The target is a type II toxin-antitoxin system MqsR family toxin from Lactobacillaceae, or possibly one domain of it.

Target sequence: MSCASQSTIKRFLIDFKKSLANGNWEIVQRREEYARLSMTPSAAKIILMELTPDDYVSGPENDRDRVGEFLWKFHKDGVLENDLYIKLKLIEDHAKVISFHETIYD

Starting nanobody (VHH) binder, numbered sequentially along the chain: DVQLVESGGGLVQPGGSLRLSCAASESIFGINLLAWYRQGPGEQRELVAVIGAQGFSDYADSVKGRFTISRDNAKNMVYLLMSNLRPEDTAVYYCNRLGLNPWGQGTQVTVSS

Structure prediction before any mutation:
């Protein structure tokens, strides 16, 4: 079950954005099968700062490759032609962007 | 498709101010990122400022504290207020949806004594 309560989602976003605002964040390049959007860190930061619980999809979910770490998934409309798929981690006070790319529809 | 048309450029003395305008052909209410870029002679186009739907903004280090990006969703306008202008700010300025085609013609800003 990866459906968090709204209060839990709000707390995650508050903590994630705090790390973002403090500069304690990074975009992790995990390019396996998806192209990363050509987007500057400044533009990505703005989108992340403007995430709301309405953008929430799922999480926390266990990261099978990193025991004790959890993935949080969001979608954001209205940035590019298609929705942005966003996958995040928060490890203590360090924010990681694991995925940040346009969703491809059939 | 949203068309973005830049205006308000001109010749200004160092230390001067100028406000650029960007008129959109349709509502920008649902557009989450709008940006100003600039391109100097012989240079690549660079991001100058970006603004989100909720008003969060960020700037290139070279213009921080001098430039202010804003948006008026009711008027379908994006603005760039440029203060304390320097000769190195001379460029063609573009308003764009984060690097998406098509680009407008831009508006020339020349900072010269």
């Amino acid at each position: 079950m990866s459906c968090a309560s709204q209060s839990t989602i709000k707390r995650f976003l508050i903590d994630f954005k705090k790390s973002l605002a403090n500069g304690n964040w990074e975009i992790v390049q995990r390019r396996e099968e998806y192209a990363r959007l050509s987007m500057t860190p400044s533009a990505a930061k703005i989108i992340l700062m403007e995430l709301t619980p309405d953008d929430y999809v799922s999480g926390p979910e266990n990261d099978r490759d990193r025991v004790g770490e959890f993935l949080w998934k969001f979608h954001k409309d209205g940035v590019l032609e298609n929705d942005l798929y966003i996958k995040l981690k928060l490890i203590e006070d360090h924010a990681k962007v694991i995925s940040f790319h346009e969703t491809i529809y059939d | 498709d949203v068309q973005l048309v830049e205006s308000g450029g001109g010749l200004v003395q160092p230390g001067g101010s100028l406000r650029l305008s960007c008129a959109a052909s349709e509502s920008i209410f649902g557009i989450n990122l709008l940006a100003w870029y600039r391109q100097g002679p012989g240079e690549q186009r660079e991001l100058v400022a970006v603004i989100g739907a909720q008003g969060f903004s960020d700037y290139a280090d070279s213009v921080k504290g001098r430039f202010t990006i804003s948006r008026d969703n009711a008027k379908n306008m994006v603005y760039l207020l440029m203060s304390n202008l320097r000769p190195e700010d001379t460029a063609v300025y573009y308003c764009n949806r984060l690097g998406l085609n098509p680009w407008g013609q831009g508006t020339q800003v020349t900072v010269s004594s």

All structures and substitution effects described here are computed, not measured.

## F56Y

With F56Y in place, the target is predicted to be engaged about as well as by the starting design. In the binder's CDR2, Phe56 lies against the target's helical residues Ile46, Met49 and Glu50, and its backbone hydrogen-bonds to Glu50. Tyrosine reproduces these contacts, and its hydroxyl adds none. The starting sequence remains the working design.

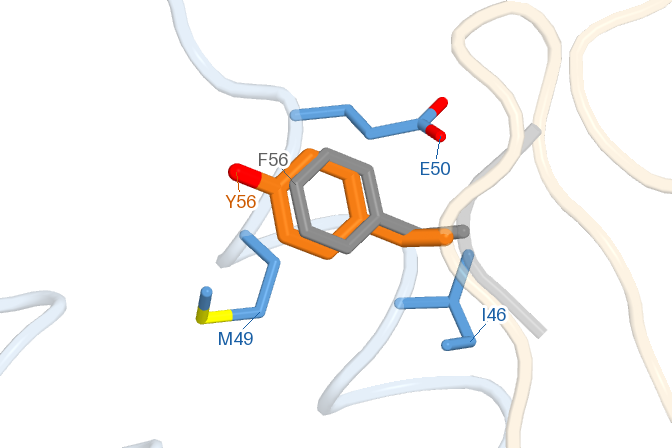
F56Y beside target Ile46, Met49 and Glu50, with the old side chain in gray, the new one in orange and target residues in blue. Throughout, dashed lines are the polar contacts of just the one model drawn; some don't hold up in repeat predictions, and the text doesn't count them.

## G30L

If G30L is made, binding is likely to be comparable. Gly30 in CDR1 only grazes target Gly78, and leucine finds no stable partner. Elsewhere, binder Leu33 and Leu98 reach target Leu80, and binder Arg97 forms a salt bridge with target Glu81. However, binder Asn32 and Leu33 lose their contacts with target Gly78 and Val79, respectively. These shifts may offset one another, and Gly30 stays.

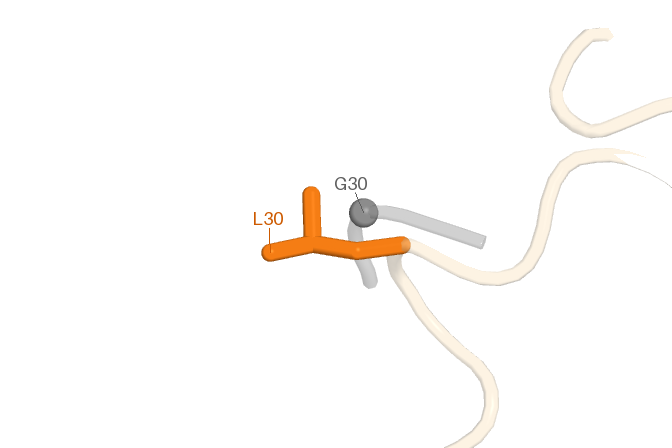
G30L, with no target residue near enough to be drawn.

## G30K

When G30K is made, predicted binding stays level. Lysine, like glycine, merely brushes target Gly78, while binder Leu33 loses touch with target Val79. Position 30 appears too peripheral for either a hydrophobic or a charged side chain to matter, and the working design is unchanged.

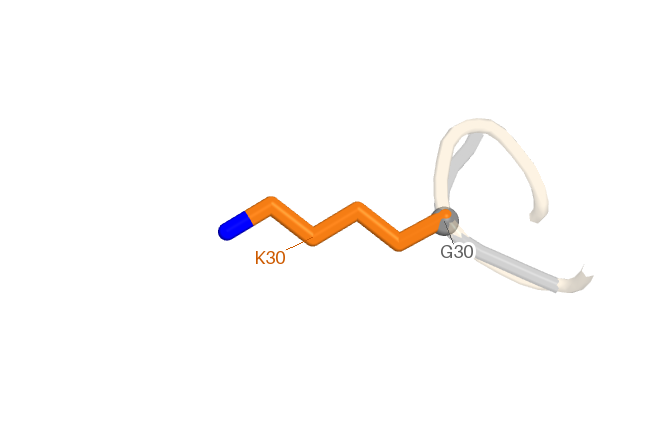
G30K, with no target residue close enough to be shown.

## A53K

The A53K mutant retains the predicted affinity of the working design. Residue 53 in CDR2 hydrogen-bonds to target Glu50 through its backbone, which lysine does as readily as alanine, but the new positive charge forms no salt bridge. Binder Asn32 loses its backbone bond to target Gly78, and binder Leu33 its contact with target Val79, at no evident cost. Ala53 is kept.

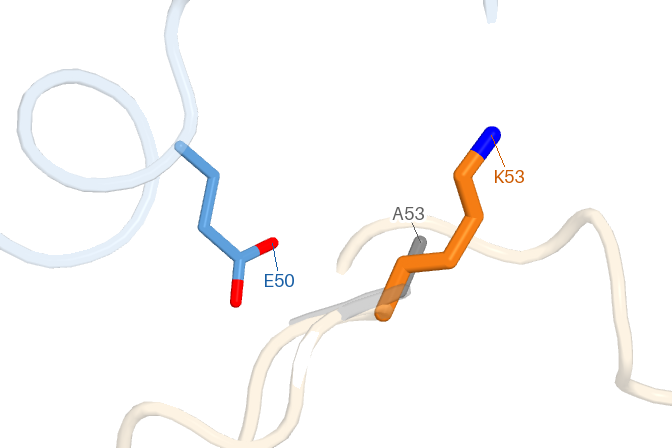
A53K beside target Glu50.

## S57L and L98P

With S57L and L98P together, interaction with the target is predicted to be strongly disfavoured. Ser57 in CDR2 has only marginal contact with target Ile46, whereas Leu98 in CDR3 rests against target Met39 and Ala43. The mutant cannot be reliably placed on the target. Proline could remove that hydrophobic contact and distort CDR3, but neither substitution is tested alone, and both are discarded.

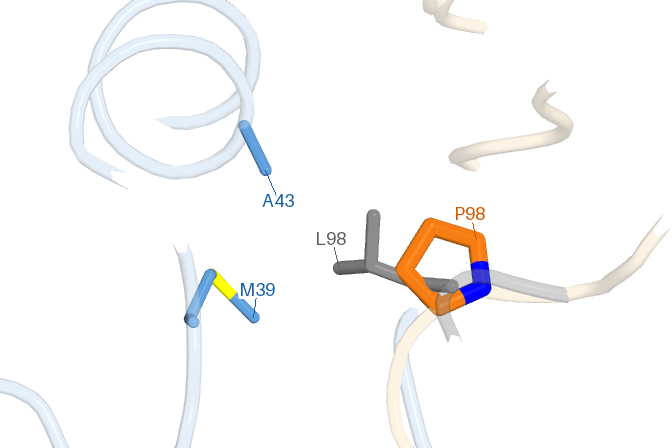
L98P with target Met39 and Ala43, the mutant being superimposed on the earlier design's pose.

## F56D

Swapping in F56D yields a binder that is expected to be much weaker. No dependable binding arrangement emerges. Aspartate probably fails to cover target Ile46 and Met49 as the phenylalanine and tyrosine rings do, and it would bring a negative charge close to target Glu50. Phe56 remains.

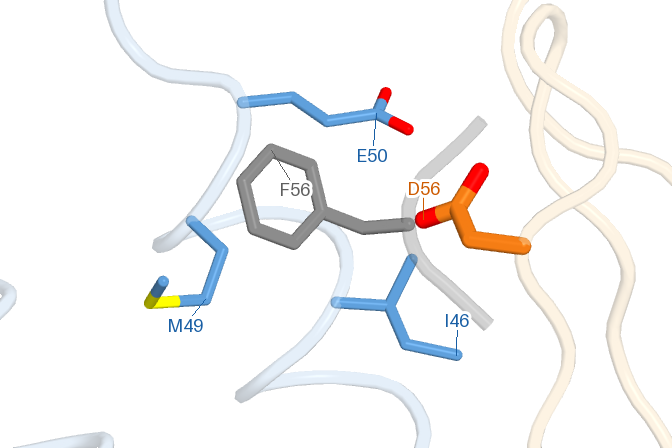
F56D beside target Ile46, Met49 and Glu50.

## L33N and L98P

With L33N and L98P in place, predicted engagement of the target is far poorer than for the working design. Leu33 in CDR1 sits in a hydrophobic patch formed by target Met39, Ala43, Ile46, Ile47 and Val79, part of which binder Leu98 shares. Polar asparagine seems ill suited to this surface, and the mutant has no well-defined position on the target. L98P is common to this mutant and the earlier double, so it may account for both losses, and the cost of L33N itself is unknown. Neither is adopted.

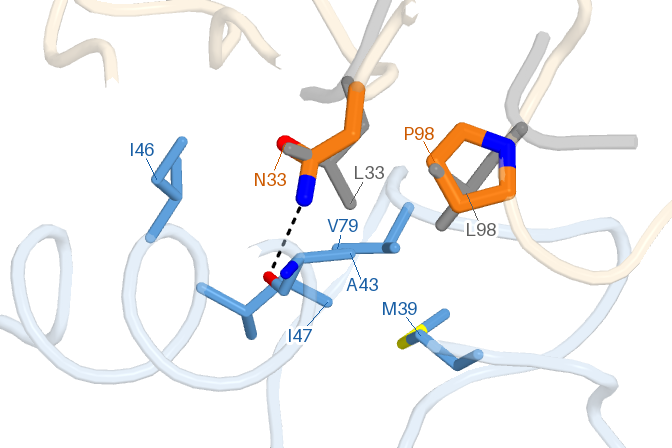
L33N and L98P with target Met39, Ala43, Ile46, Ile47 and Val79.

## G52I and F56Y

If G52I and F56Y are made together, binding is likely to be far poorer. Gly52 in CDR2 lightly touches target Ile46 and Glu50, next to the surface covered by binder Phe56, and the mutant yields no trustworthy complex. Because F56Y alone is neutral, G52I is the probable cause: a branched side chain may not fit so near the target helix. The pair is set aside.

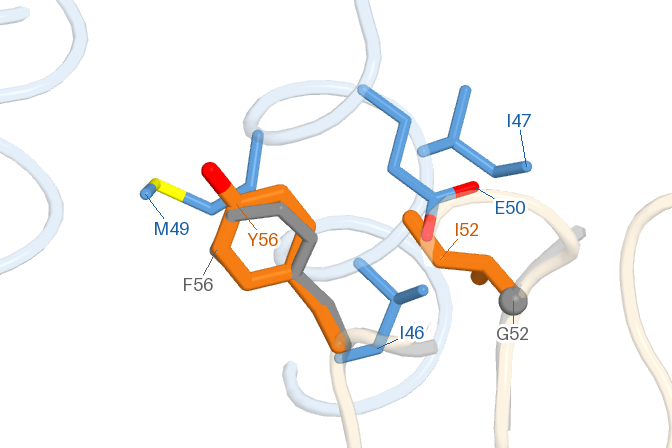
F56Y and G52I with target Ile46, Ile47, Met49 and Glu50, the mutant being overlaid on the earlier design's pose.

## G52R

When G52R is made, predicted binding falls steeply. Arginine could in principle pair with target Glu50, which Gly52 only skims, yet the mutant settles into no credible arrangement. As with isoleucine, lack of room is a plausible explanation, and Gly52 is retained.

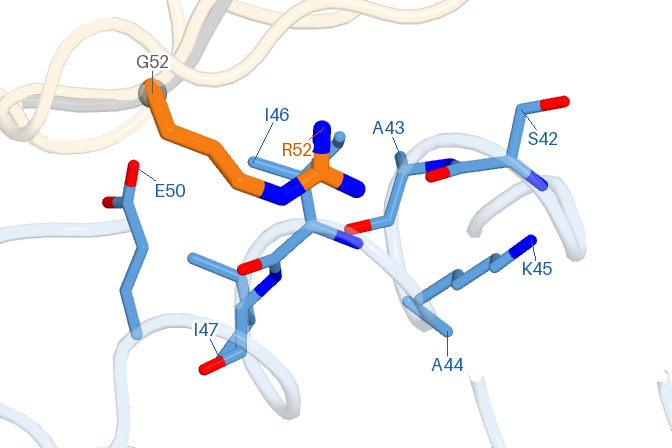
G52R, overlaid on the earlier design's pose, with target Ser42 through Ile47 and Glu50.

## G52N

Predicted affinity under G52N is greatly diminished relative to the working design. Even this smaller, neutral side chain leaves the binder without a reliable placement beside target Ile46 and Glu50. Since hydrophobic, charged and polar replacements all fare badly, glycine probably allows a close approach or a backbone conformation that they cannot. It stays, and illustrates how a residue with little direct contact can still matter.

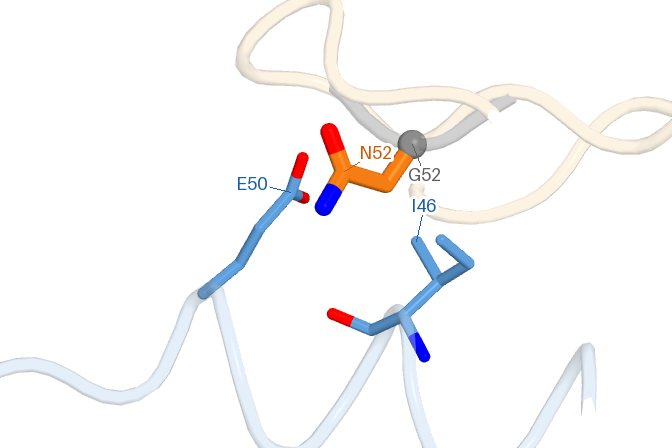
G52N, superimposed on the earlier design's pose, with target Ile46 and Glu50.

## N32E

In the N32E mutant, interaction with the target is predicted to be essentially unaffected. Asn32 in CDR1 lies against target Lys76, Gly78 and Val79 and hydrogen-bonds to the backbone of Asp77 and Gly78. Glutamate keeps the packing and the Gly78 bond, and trades the Asp77 bond for a salt bridge with Lys76. It also meets the like charge of target Glu50, while binder Leu33 loses contact with Val79. Gains and losses appear to balance, and Asn32 is kept.

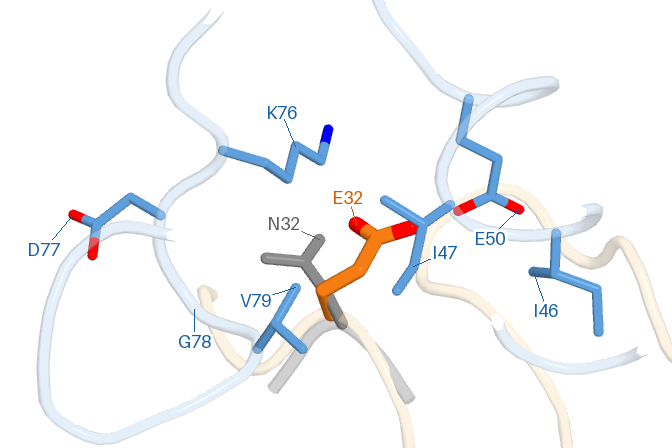
N32E with target Ile46, Ile47, Glu50 and Lys76 through Val79.

## L98Y and L100M

Swapping in L98Y and L100M gives a binder that is predicted to be stronger. In CDR3, Tyr98 preserves the leucine's contacts with target Met39 and Ala43, reaches Leu80, and hydrogen-bonds to both the backbone and side chain of Thr40. Met100 keeps its predecessor's contact with target Leu80 and extends to Glu81. In CDR1, Leu33 shifts from target Val79 to Leu80, and Asn32 loses its packing and backbone-to-backbone bond with Gly78.

Tyrosine plausibly suits a site where hydrophobic surface adjoins polar groups, although the gain cannot be assigned to either substitution alone. This mutant becomes the working design.

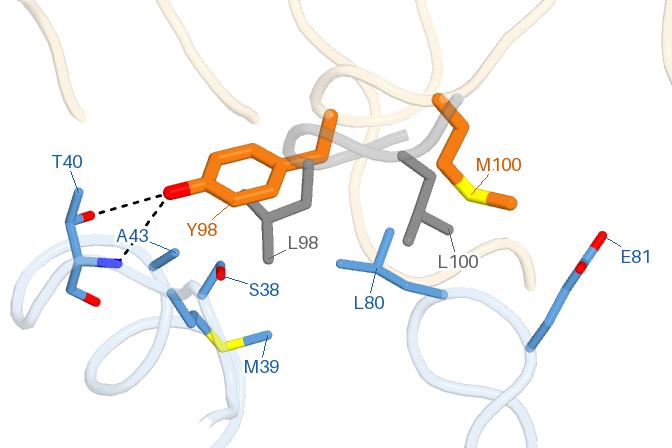
L98Y and L100M with target Ser38, Met39, Thr40, Ala43, Leu80 and Glu81.

## Q54K

With Q54K in place, the target is expected to be engaged as well as by the new working design. In CDR2, lysine keeps the packing of Gln54 against target Glu50 and the hydrogen bond made by its own backbone, but loses the side-chain bond to the Glu50 backbone. As at position 53, no salt bridge appears. Gln54 stays.

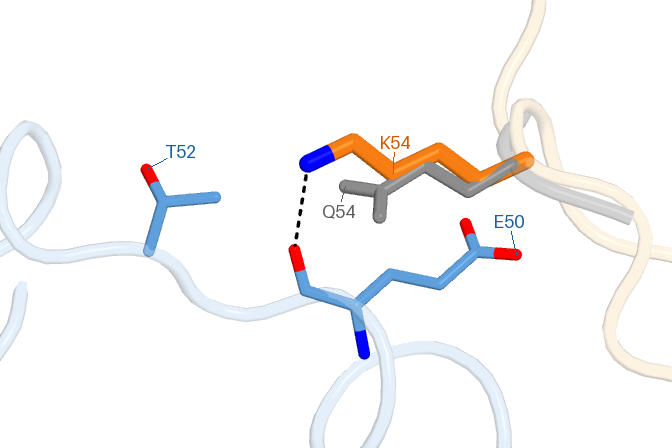
Q54K beside target Glu50 and Thr52.

## G55P

If G55P is made, binding is likely to be poorer. The backbone of Gly55 in CDR2 hydrogen-bonds to target Glu50, whereas proline retains only a glancing contact. Proline has no amide hydrogen to donate and restricts the loop's shape, either of which could explain the loss. Gly55 is kept.

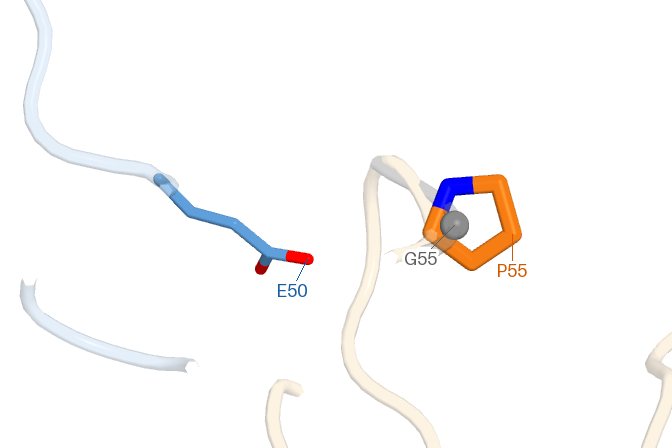
G55P beside target Glu50.

## F56H

When F56H is made, predicted binding rises. Histidine preserves the ring's contacts with target Ile46, Met49 and Glu50, as well as the backbone bond, and adds a side-chain hydrogen bond to Glu50. Its ring nitrogen is presumably placed to reach the glutamate in a way that the tyrosine hydroxyl is not. Elsewhere, binder Leu33 returns from target Leu80 to Val79, and binder Tyr98 gives up Leu80 and its bond to the Thr40 side chain. His56 joins Tyr98 and Met100 in the working design.

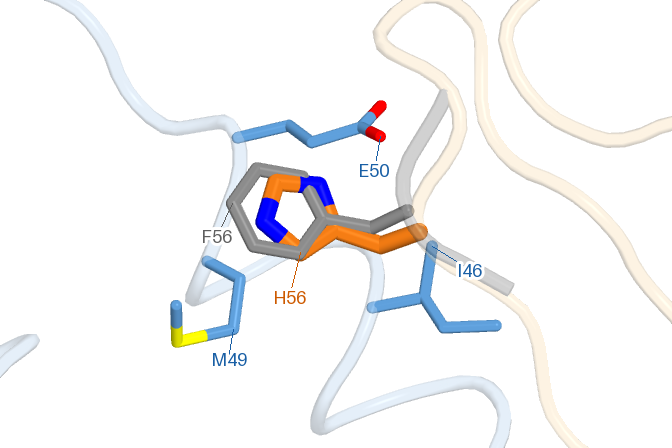
F56H beside target Ile46, Met49 and Glu50.

## N32Y

The N32Y mutant has lower predicted affinity than the working design. Here Asn32 touches target Gly78 and Val79 and hydrogen-bonds to the backbone of Asp77 and Gly78. Tyrosine spreads further, to Ile47, Glu50 and Lys76, but forms neither bond. Although binder Tyr98 regains its bond to the target Thr40 side chain, the wider contact apparently cannot replace the polar anchoring that asparagine provides, as glutamate did earlier. Asn32 remains.

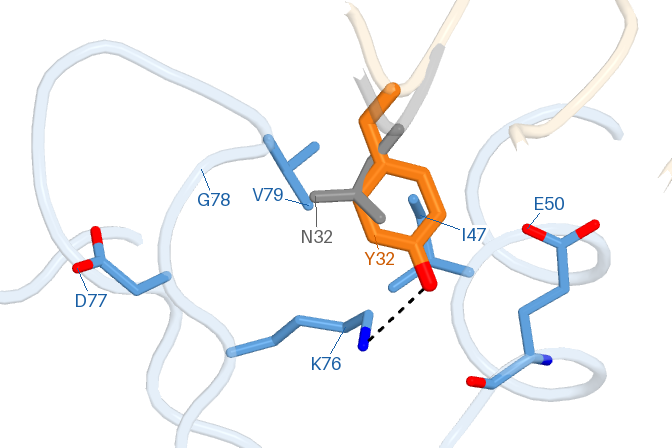
N32Y with target Ile47, Glu50 and Lys76 through Val79.

## What the target asks of a binder

The best design carries F56H, L98Y and L100M. It is predicted to bind far better than the starting nanobody, although its modelled interface is only moderately certain.

Final sequence: DVQLVESGGGLVQPGGSLRLSCAASESIFGINLLAWYRQGPGEQRELVAVIGAQGHSDYADSVKGRFTISRDNAKNMVYLLMSNLRPEDTAVYYCNRYGMNPWGQGTQVTVSS

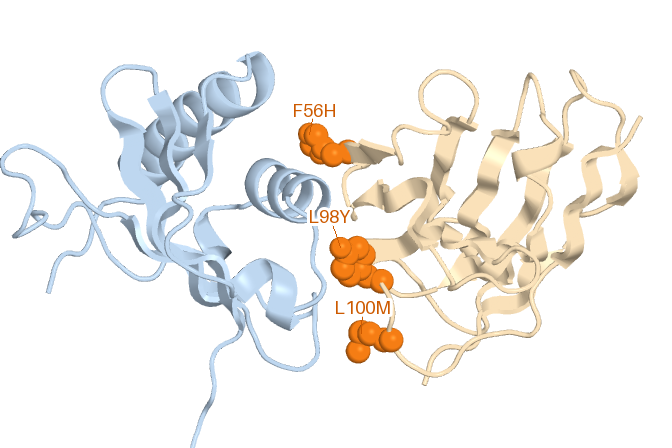
The final complex, with the target in pale blue, the binder in pale orange and the side chains that differ from the start as orange spheres.

The predictions favour a binder that covers the hydrophobic face of the target helix and hydrogen-bonds around its margins. Binder Leu33 and Val50 supply nonpolar contact with target Ile46, and Leu33 also meets Ile47 and Val79. Target Glu50 is the main polar anchor, held by the backbone of binder residues 53 to 56. Position 56 does best with a ring that both covers target Ile46 and Met49 and bonds to Glu50, as histidine does.

In CDR3, the favoured pair is Tyr98 with Met100. The tyrosine lies over target Met39 and Ala43 and bonds to the Thr40 backbone, while the methionine's contribution is less clear. Binder position 32 appears to need a polar side chain that engages the target's Lys76 to Gly78 stretch, and positions 52 and 55 are best left as glycine.

The predictions argue against aspartate at binder position 56, proline at 55, tyrosine at 32 and added bulk at 52. Proline at 98 is also suspect, though it is seen only alongside other substitutions. Lysine at 30, 53 or 54 is tolerated, but brings no predicted gain.